# Mutating an antibody against a bacterial DUF3301 protein

The target is a bacterial DUF3301 domain-containing protein: MLNYIVFFLIVGLIWYWWNSISAYEIAYKKAKAACGRLELQFLDDTLDVIKFRLVRHPHGYMQISRVYEFEFSSDGNSRYKGYVTLHGQKYEHIDMDAYRIEEKEV

The starting antibody Fv, with heavy (HC) and light (LC) chains each numbered sequentially: VH: QVQLQQSGAEVKKPGSSVKVSCKASGGTFSSYAISWVRQAPGQGLEWMGGIIVIIDKINYAQKFQGRVTITADESTSTAYMELSSLRSEDTAVYYCAQRASEYDGLKYWGKGTLVTVSS VL: SYVLTQPPSASGTPGQRVAISCSGSNSYIGKEPIHWYQQLPGAAPKLLIYSNSNRASGVPDRFSGSNSGTSASLAISRLQSEDEADYYCAAYILLFSSWVFGGGTKVTVL

Co-folded model of the target and the binder:
Amino acid sequence: MLNYIVFFLIVGLIWYWWNSISAYEIAYKKAKAACGRLELQFLDDTLDVIKFRLVRHPHGYMQISRVYEFEFSSDGNSRYKGYVTLHGQKYEHIDMDAYRIEEKEV
Amino acid sequence: QVQLQQSGAEVKKPGSSVKVSCKASGGTFSSYAISWVRQAPGQGLEWMGGIIVIIDKINYAQKFQGRVTITADESTSTAYMELSSLRSEDTAVYYCAQRASEYDGLKYWGKGTLVTVSS
Amino acid sequence: SYVLTQPPSASGTPGQRVAISCSGSNSYIGKEPIHWYQQLPGAAPKLLIYSNSNRASGVPDRFSGSNSGTSASLAISRLQSEDEADYYCAAYILLFSSWVFGGGTKVTVL
């Protein structure tokens, strides 16, 4: 009995780890592409999950909602934050918090 | 398919406030970025502000900073926009609209809520 | 700048091609995808073209969009009387999490 419980826990952890790597890669590609399009420096080592939620898909099953935070720079010295939202492995949106850039440019 | 149902038309006096609701259905509300756009009679579209629900990030257009308050209630799948210190030039149709991705534009629109400000 | 500039009006006869320009001057605005909205009299805006050139579901193929980097264009080929409406370009400015709309172009079918 205990061996079956431990086995299924290990299988579940391996599956979770693999899905997390896939989600990270999607988030990484989206963040890098957005920074490239805007001619901003994406800071490669800064992508990290900051929010993790279990949400119900409209079809009734549960899926993992993740928000990744990343950092970027406009001039190589300033750091600003951006966010990529995924539900499961589906990209939903990317957003940036560049309030200080807007203030300086005005 | 996402549907956005807005509250009904309102008539307000100058100096008061109005709170327009926008109830979303047909999707995962936490994944929504909801924007508020107004249109005065005979005028163009004017973005007022928006909310990114999952991170509770709210942005306001500079013109409305200090007068507008945008909130969302995930339990009811409803976003709200409150505009205070109303003036006659705030008479407009107020739309809510939903962005699923920065590449998809404002894909779904409510029917609009007419707010009339008159003395 | 956060301004998208459109001509205030455009006109054509049925069957002609009408093009509407949308320009911005700021490097951030010029790099953002441009979307196009049609607003029929008395109606909410309707998404026509998203991400520069993609037609929204149900939009006839006579509507097309393009973007040259600092200027976008909406083209209406085989103009029909039902195309008489206001047309808006818009961009989502990612750095500031905000939308910008052009002033709108009233298309008249003569």
């Amino acid at each position: 009995m205990l061996n079956y419980i431990v086995f299924f826990l290990i299988v579940g952890l391996i599956w979770y780890w693999w899905n997390s790597i896939s989600a990270y890669e999607i988030a990484y590609k989206k963040a890098k592409a957005a920074c490239g399009r805007l001619e901003l420096q994406f800071l490669d080592d800064t992508l990290d999950v900051i929010k993790f939620r279990l949400v119900r898909h409209p079809h009734g099953y549960m899926q993992i909602s993740r928000v990744y935070e990343f950092e970027f720079s406009s001039d190589g010295n300033s750091r600003y934050k951006g966010y990529v939202t995924l539900h499961g492995q589906k990209y939903e949106h990317i957003d940036m918090d560049a309030y200080r850039i807007e203030e300086k440019e005005v | 398919q996402v549907q956005l149902q807005q509250s009904g038309a309102e008539v307000k006096k100058p100096g008061s406030s109005v709170k327009v609701s926008c109830k979303a259905s047909g999707g995962t509300f936490s994944s929504y970025a909801i924007s508020w756009v107004r249109q005065a009679p005979g005028q163009g579209l004017e973005w007022m502000g928006g909310i990114i629900v999952i991170i509770d990030k709210i942005n306001y257009a500079q013109k409305f900073q200090g007068r507008v308050t945008i909130t969302a209630d995930e339990s009811t799948s409803t976003a709200y926009m409150e505009l205070s210190s109303l003036r006659s030039e705030d008479t407009a149709v107020y739309y809510c609209a939903q962005r699923a991705s920065e590449y998809d534009g404002l894909k779904y629109w409510g029917k609009g809520t007419l707010v009339t400000v008159s003395s | 700048s956060y301004v998208l500039t459109q001509p205030p009006s455009a006109s054509g006869t049925p069957g002609q091609r009408v093009a509407i320009s949308c320009s911005g001057s700021n490097s951030y605005i010029g790099k953002e995808p441009i979307h196009w909205y049609q607003q029929l009299p008395g109606a909410a805006p309707k998404l026509l073209i998203y991400s520069n050139s993609n037609r929204a579901s149900g939009v006839p193929d006579r509507f097309s969009g393009s973007n040259s980097g600092t200027s976008a264009s909406l083209a209406i080929s085989r103009l029909q009387s039902e195309d008489e409406a206001d047309y808006y370009c818009a961009a989502y400015i990612l750095l500031f999490s905000s939308w910008v709309f052009g002033g709108g172009t009233k298309v008249t079918v003569l």

Every structure and outcome here is a model's prediction, untested by experiment.

1. Is a design with HC S to V at position 31 and LC N to D at position 52 worth synthesizing for tighter binding? Likely yes: it is predicted to beat the starting antibody and becomes the template. In the first heavy-chain loop, HC V31 keeps serine's backbone hydrogen bond to target H93 and its contact with E92, while trading H87 for T85. Valine's branched side chain may suit these strand residues, and HC T28 gains a hydrogen bond to target H87. LC D52 makes no lasting contact, but its share cannot be separated out.

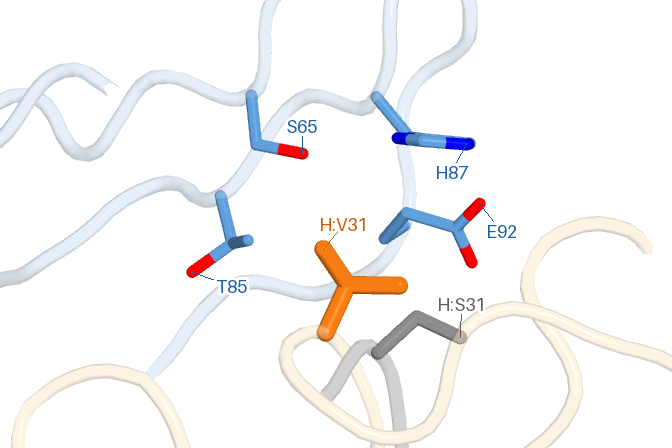
HC S to V at position 31 near target T85, H87 and E92, with the old side chain gray, the new one orange and target residues blue. Throughout, dashed lines are the polar contacts of just the one model drawn; the text goes by what most predictions agree on, which may be fewer bonds.

2. Do LC Y to R at position 92 and F to W at position 96 help or harm? They harm predicted binding. In the third light-chain loop, R92 replaces tyrosine's hydrogen bond to target D95 with a salt bridge and bonds to the I94 backbone. LC W96 rests on target Y99 instead of A98. Meanwhile, HC V31 loses its backbone bond to target H93, so the new charge pair may come at a cost elsewhere.

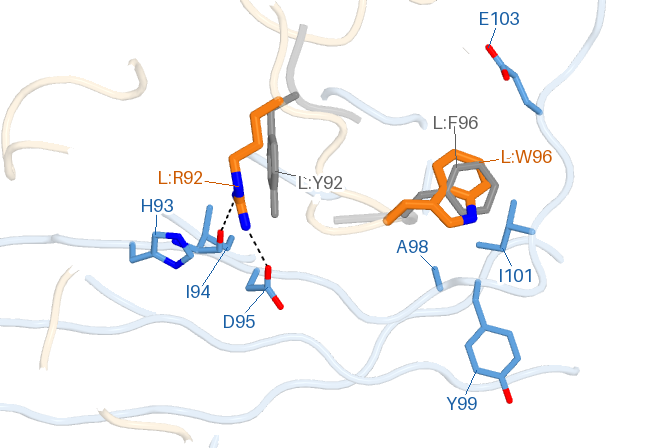
LC Y to R at position 92 and F to W at position 96, near target D95, A98 and Y99.

3. Would HC S to P at position 101, HC D to L at position 104 and LC S to T at position 97 be preferred over the template? No, the template is predicted to bind far better, and the variant cannot be placed reliably. HC S101 and LC S97 had bonded to the target backbone at Y91 and M96, while HC D104 only grazed Y91. Proline cannot donate a hydrogen bond and stiffens the loop, making it one plausible cause.

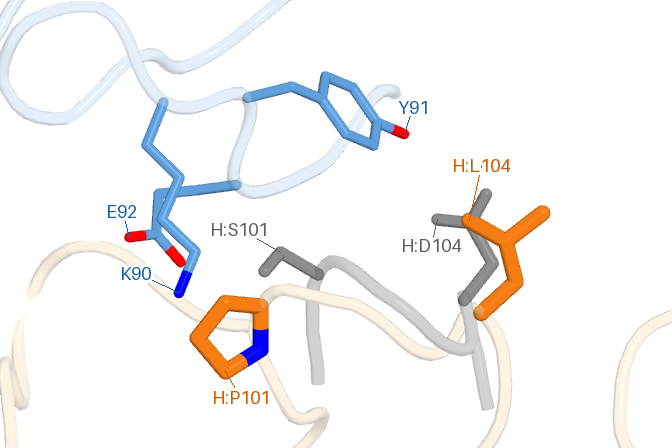
HC S to P at position 101 and D to L at position 104, laid onto the earlier pose near target Y91 and E92.

4. Do HC T to N at position 28 and LC F to W at position 96 make a better, worse or equivalent binder? Equivalent, by prediction, so the template stays. HC N28 keeps threonine's contacts with target V55 and H87 and adds a hydrogen bond to S65. LC W96 only brushes target A98, Y99 and I101. Its tolerance here hints that arginine was the trouble in design 2.

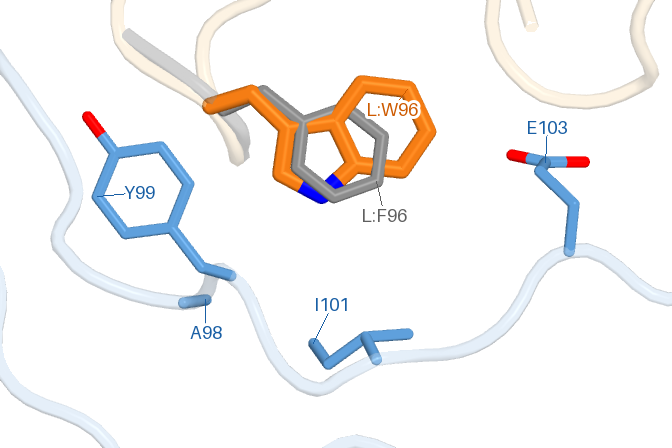
LC F to W at position 96, near target A98, Y99 and I101.

5. For tighter binding, is HC I to A at position 55 with LC L to N at position 95 worth making? Probably not; predicted binding looks unchanged. In the second heavy-chain loop, alanine gives up isoleucine's contacts with target V67 and Y83. LC N95 leaves the hydrophobic target residues L40, F72 and M96 to lie against Y99 and bond to its backbone. That bond may offset some of the lost packing.

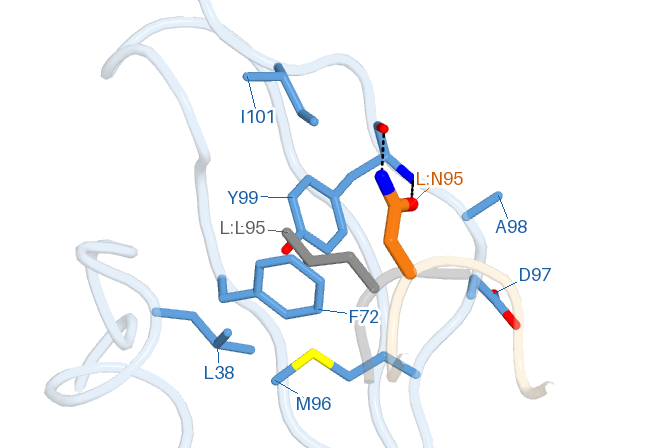
LC L to N at position 95, near target F72, M96 and Y99.

6. Do HC S to P at position 30, HC I to V at position 52 and LC L to D at position 95 help or harm? They are predicted to harm greatly, leaving no trustworthy binding mode. HC S30 had only skimmed the target, while HC I52 lay against target H93 and D95. With neutral asparagine tolerated at LC 95, placing a charge near target F72 and M96 is a suspect, though not an isolated one.

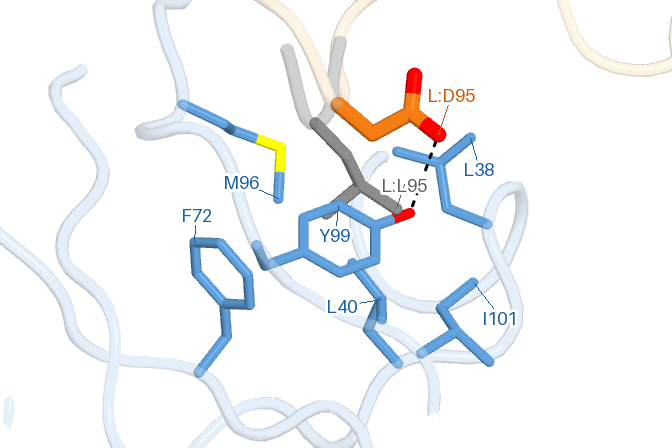
LC L to D at position 95, near target L40, F72 and M96.

7. Would HC V to S at position 31 with LC L to I at position 94 engage the target better? No, the template is expected to bind far better. Restoring HC S31 loses the contacts with target T85 and E92 and the backbone bond to H93. LC I94 gains a backbone bond to target M96 but lets go of L38 and D95. Either change could be responsible.

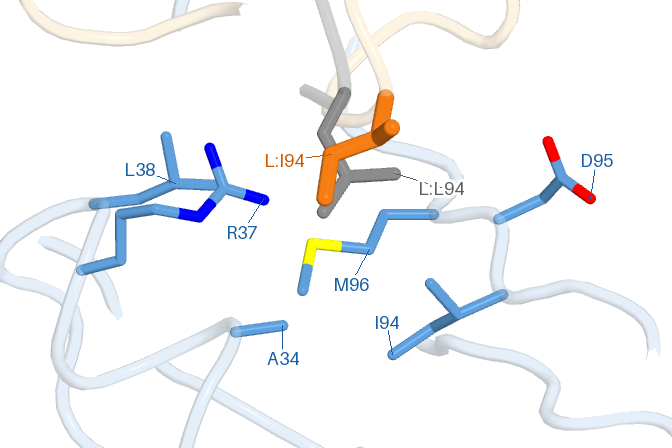
LC L to I at position 94, near target L38, I94, D95 and M96.

8. Better, worse or equivalent: HC S to T at position 30 with HC K to M at position 57? A worse predicted binder. HC T30 loses serine's faint contact with target R53 and V55, and HC T28 loses its hold on target H87. HC M57 touches target Y83 and D97 as lysine did, but lacks the positive charge that probably suits this acidic spot.

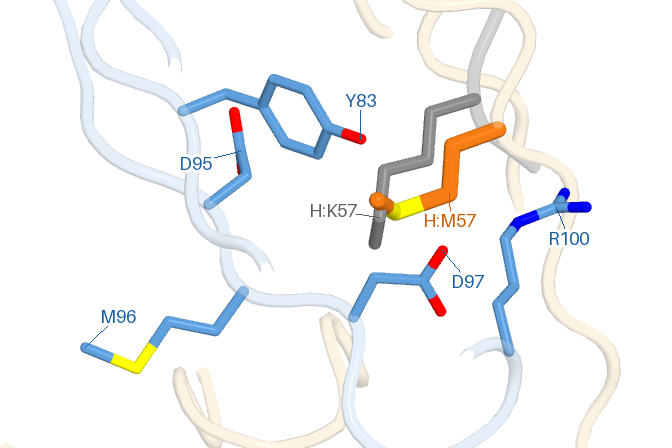
HC K to M at position 57, near target Y83, D95 and D97.

9. Is LC L to M at position 94 with LC W to Y at position 99 worth synthesizing? Likely yes: predicted binding improves, and this becomes the template. LC M94 keeps leucine's contacts with target I94 and M96, drops L38 and D95, and adds a backbone bond to M96. Isoleucine made that bond too, so it is no guarantee of improvement. LC Y99, like the tryptophan, makes no lasting contact. HC A100 and S101 gain backbone bonds to target H93, which may outweigh HC T28 losing target H87.

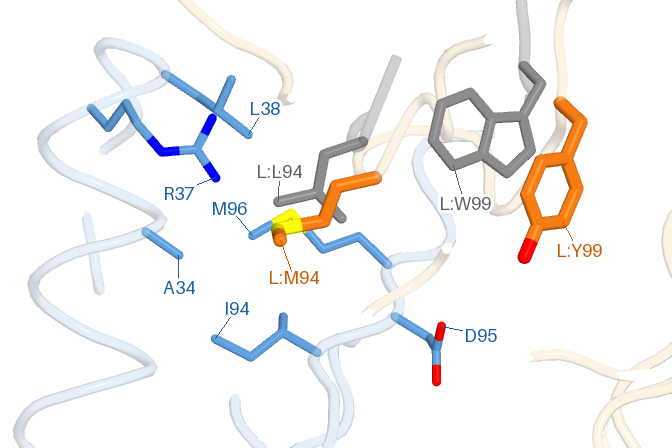
LC L to M at position 94 and W to Y at position 99, with target L38, I94 and M96.

10. Do HC K to T at position 57 and LC F to N at position 96 help or harm? They do severe predicted harm, and the model finds no convincing complex. In this template, HC K57 forms a salt bridge with target D97 and LC F96 covers target A98. The smaller polar replacements supply neither the charge nor the broad nonpolar surface, and both losses may matter.

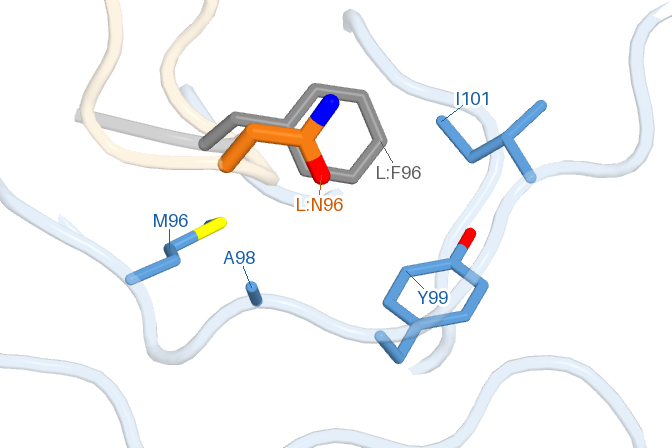
LC F to N at position 96, near target A98, Y99 and I101.

11. Would HC T to M at position 28, LC F to I at position 96 and LC S to N at position 97 be preferred? No, the template is predicted to bind far better. HC M28 extends beyond target V55 to R56, H57, P58 and H87. LC N97 retains the bond to the target M96 backbone, but LC I96 loses target A98. The antibody shifts and HC R99 loses its salt bridge to target D95, apparently a poor trade for the new contacts.

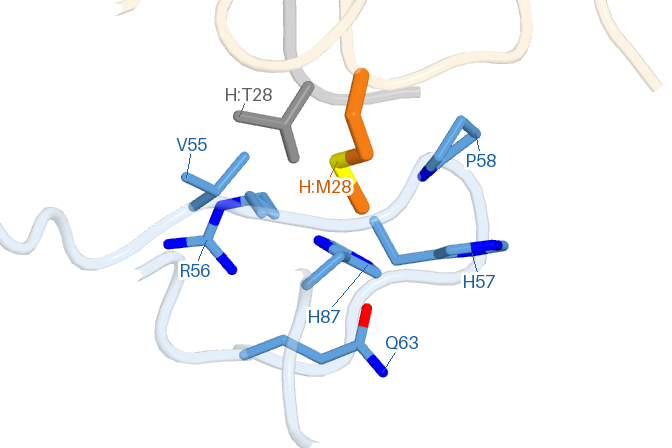
HC T to M at position 28, with the old binder laid onto the new pose near target V55, R56, H57 and P58.

12. How do HC I to L at position 52, LC Y to L at position 92 and LC M to L at position 94 compare with the template? They make a far worse predicted binder, with no dependable placement. HC I52 and LC Y92 both met target D95, and leucine cannot reproduce tyrosine's hydrogen bond. LC M94 had held target I94 and M96, but earlier templates worked with leucine there, so the other mutations seem likelier causes.

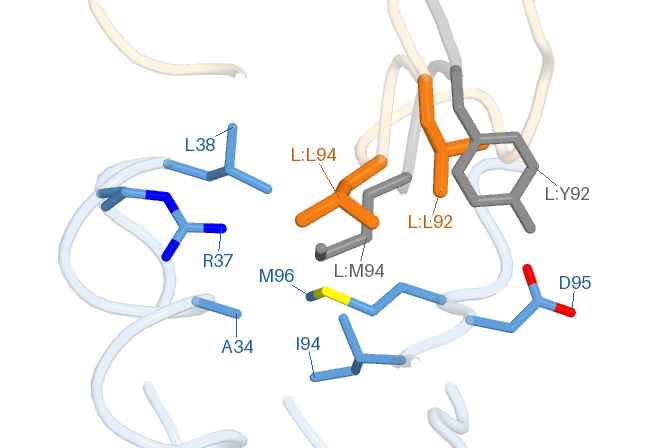
LC M to L at position 94 and Y to L at position 92, near target I94, D95 and M96.

13. Are HC A to T at position 33, V to I at position 53 and K to E at position 107 worth making together? Likely yes: the design is predicted to bind better and becomes the template. None of these positions touches the target consistently, before or after, so direct contacts do not explain the gain. The loops may settle differently: HC V31 gains target V55 and HC S101 bonds to target E92, while backbone bonds to target K51 and H93 are lost from HC I54 and S101.

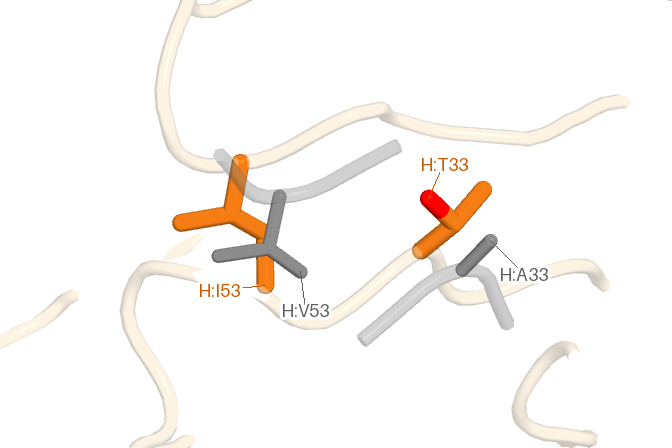
HC A to T at position 33 and V to I at position 53, with no target residue close enough to draw.

14. Do HC S to A at position 101 and LC Y to N at position 92 help or harm? They harm predicted binding badly. Alanine lacks the hydroxyl for bonding to target E92, and the shorter asparagine only grazes target D95. The light-chain loop also loosens, with M94 losing its backbone bond to target M96 and L95 leaving target F72 and A98. The hydroxyls may help position their loops.

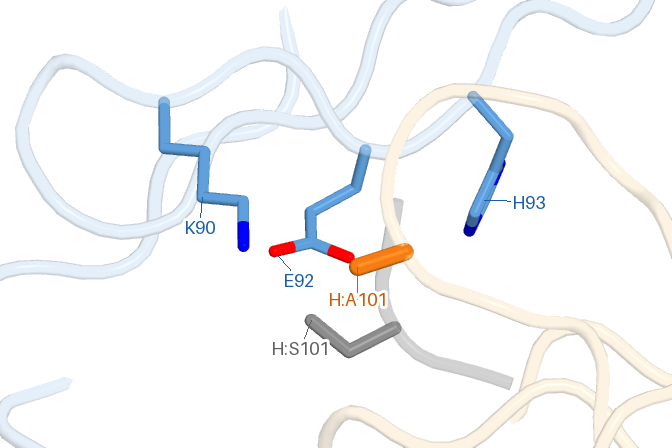
HC S to A at position 101, near target E92 and H93.

15. Would HC R to G at position 99, HC A to L at position 100 and LC S to T at position 97 beat the template? No, they are predicted to bind far worse, without a credible docking arrangement. Glycine removes arginine's salt bridge to target D95 and its contact with H93. HC A100 and LC S97 had bonded to target H93 and M96, where added bulk may crowd the fit. Design 3 also carried this threonine, so arginine's loss cannot take all the blame.

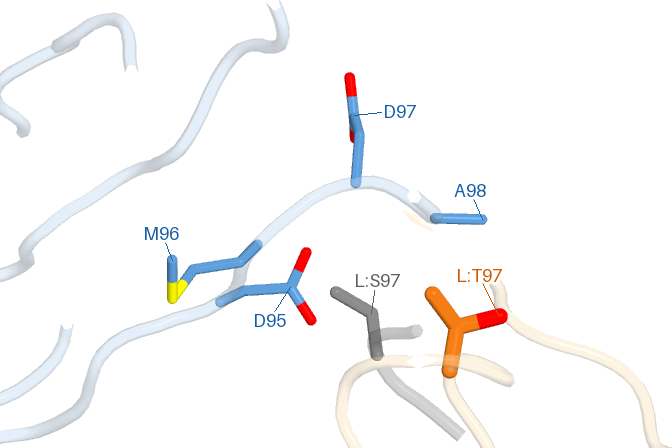
LC S to T at position 97, near target D95, M96 and D97.

16. Better, worse or equivalent: HC I to Y at position 54 with LC Y to I at position 28? Predicted to be equivalent, so neither is kept. HC Y54 retains target K51, R53 and V67, reaches T85, and hydrogen-bonds to K51, R53 and S65. In the first light-chain loop, I28 loses tyrosine's contact with target L38. The effects may cancel, or the extra bonds may add little.

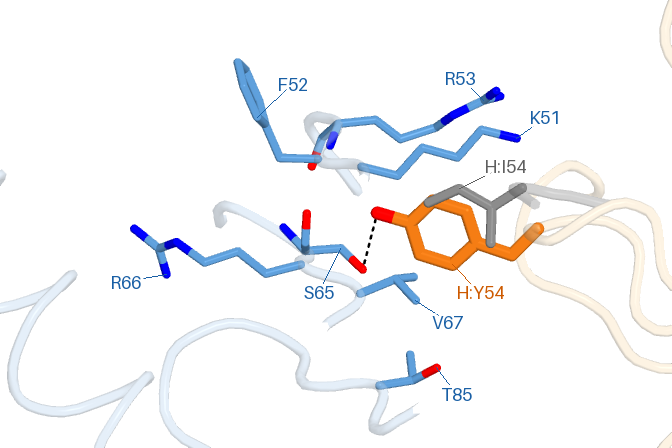
HC I to Y at position 54, near target K51, R53, S65 and V67.

17. Is HC I to T at position 55 with LC Y to R at position 28 worth synthesizing? No, it is expected to bind far worse. HC T55 keeps target V67 but loses Y83, and LC R28 swaps target L38 for a salt bridge to E105. Designs 5 and 16 tolerated losing those same contacts. The likelier problem is disruption elsewhere: HC R99 loses its salt bridge to target D95, and HC A100 its bond to target H93.

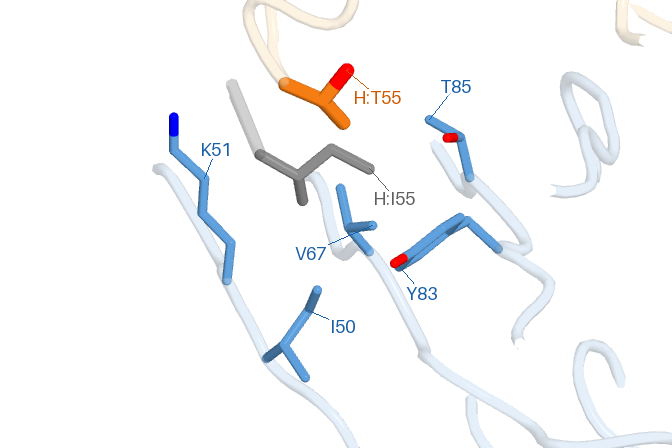
HC I to T at position 55, near target V67 and Y83.

The best overall is design 13, predicted to bind far better than the start. It carries the mutations from designs 1, 9 and 13: VH: QVQLQQSGAEVKKPGSSVKVSCKASGGTFSVYTISWVRQAPGQGLEWMGGIIIIIDKINYAQKFQGRVTITADESTSTAYMELSSLRSEDTAVYYCAQRASEYDGLEYWGKGTLVTVSS VL: SYVLTQPPSASGTPGQRVAISCSGSNSYIGKEPIHWYQQLPGAAPKLLIYSDSNRASGVPDRFSGSNSGTSASLAISRLQSEDEADYYCAAYIMLFSSYVFGGGTKVTVL

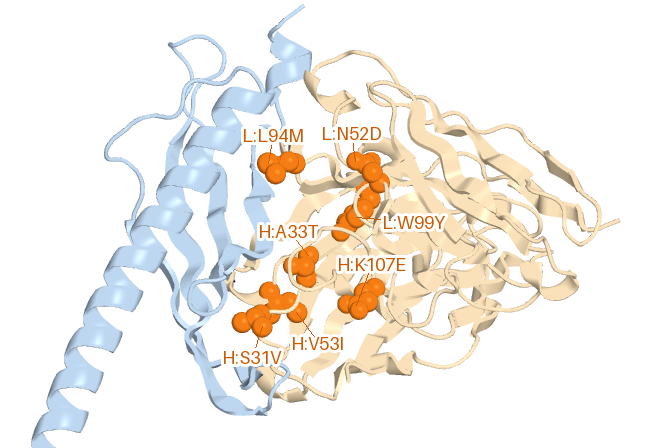
The final complex, with the target pale blue, the antibody pale orange and the side chains that differ from the start as orange spheres.

So what does this target want? The predictions favor a binder that grips the stretch from target E92 to A98. Target D95 is central, taking a positive charge from HC R99 and a hydroxyl from LC Y92. Small residues suit HC 100, HC 101 and LC 97, which bond to target H93, E92 and the M96 backbone. Lysine is favored at HC 57, beside target D97.

Around these, the predictions favor nonpolar side chains: methionine at LC 94 against target L38, I94 and M96, an aromatic at LC 96 over target A98, isoleucine at HC 52 against target D95, and valine at HC 31 against target V55 and H87. HC 54, HC 55 and LC 95 look more forgiving.

They disfavor removing the partners of target D95 and D97, putting proline in the contact loops, placing a charge near target F72, and adding peripheral contacts at the expense of central ones. Because mutations always came in groups, each single-position preference remains an inference.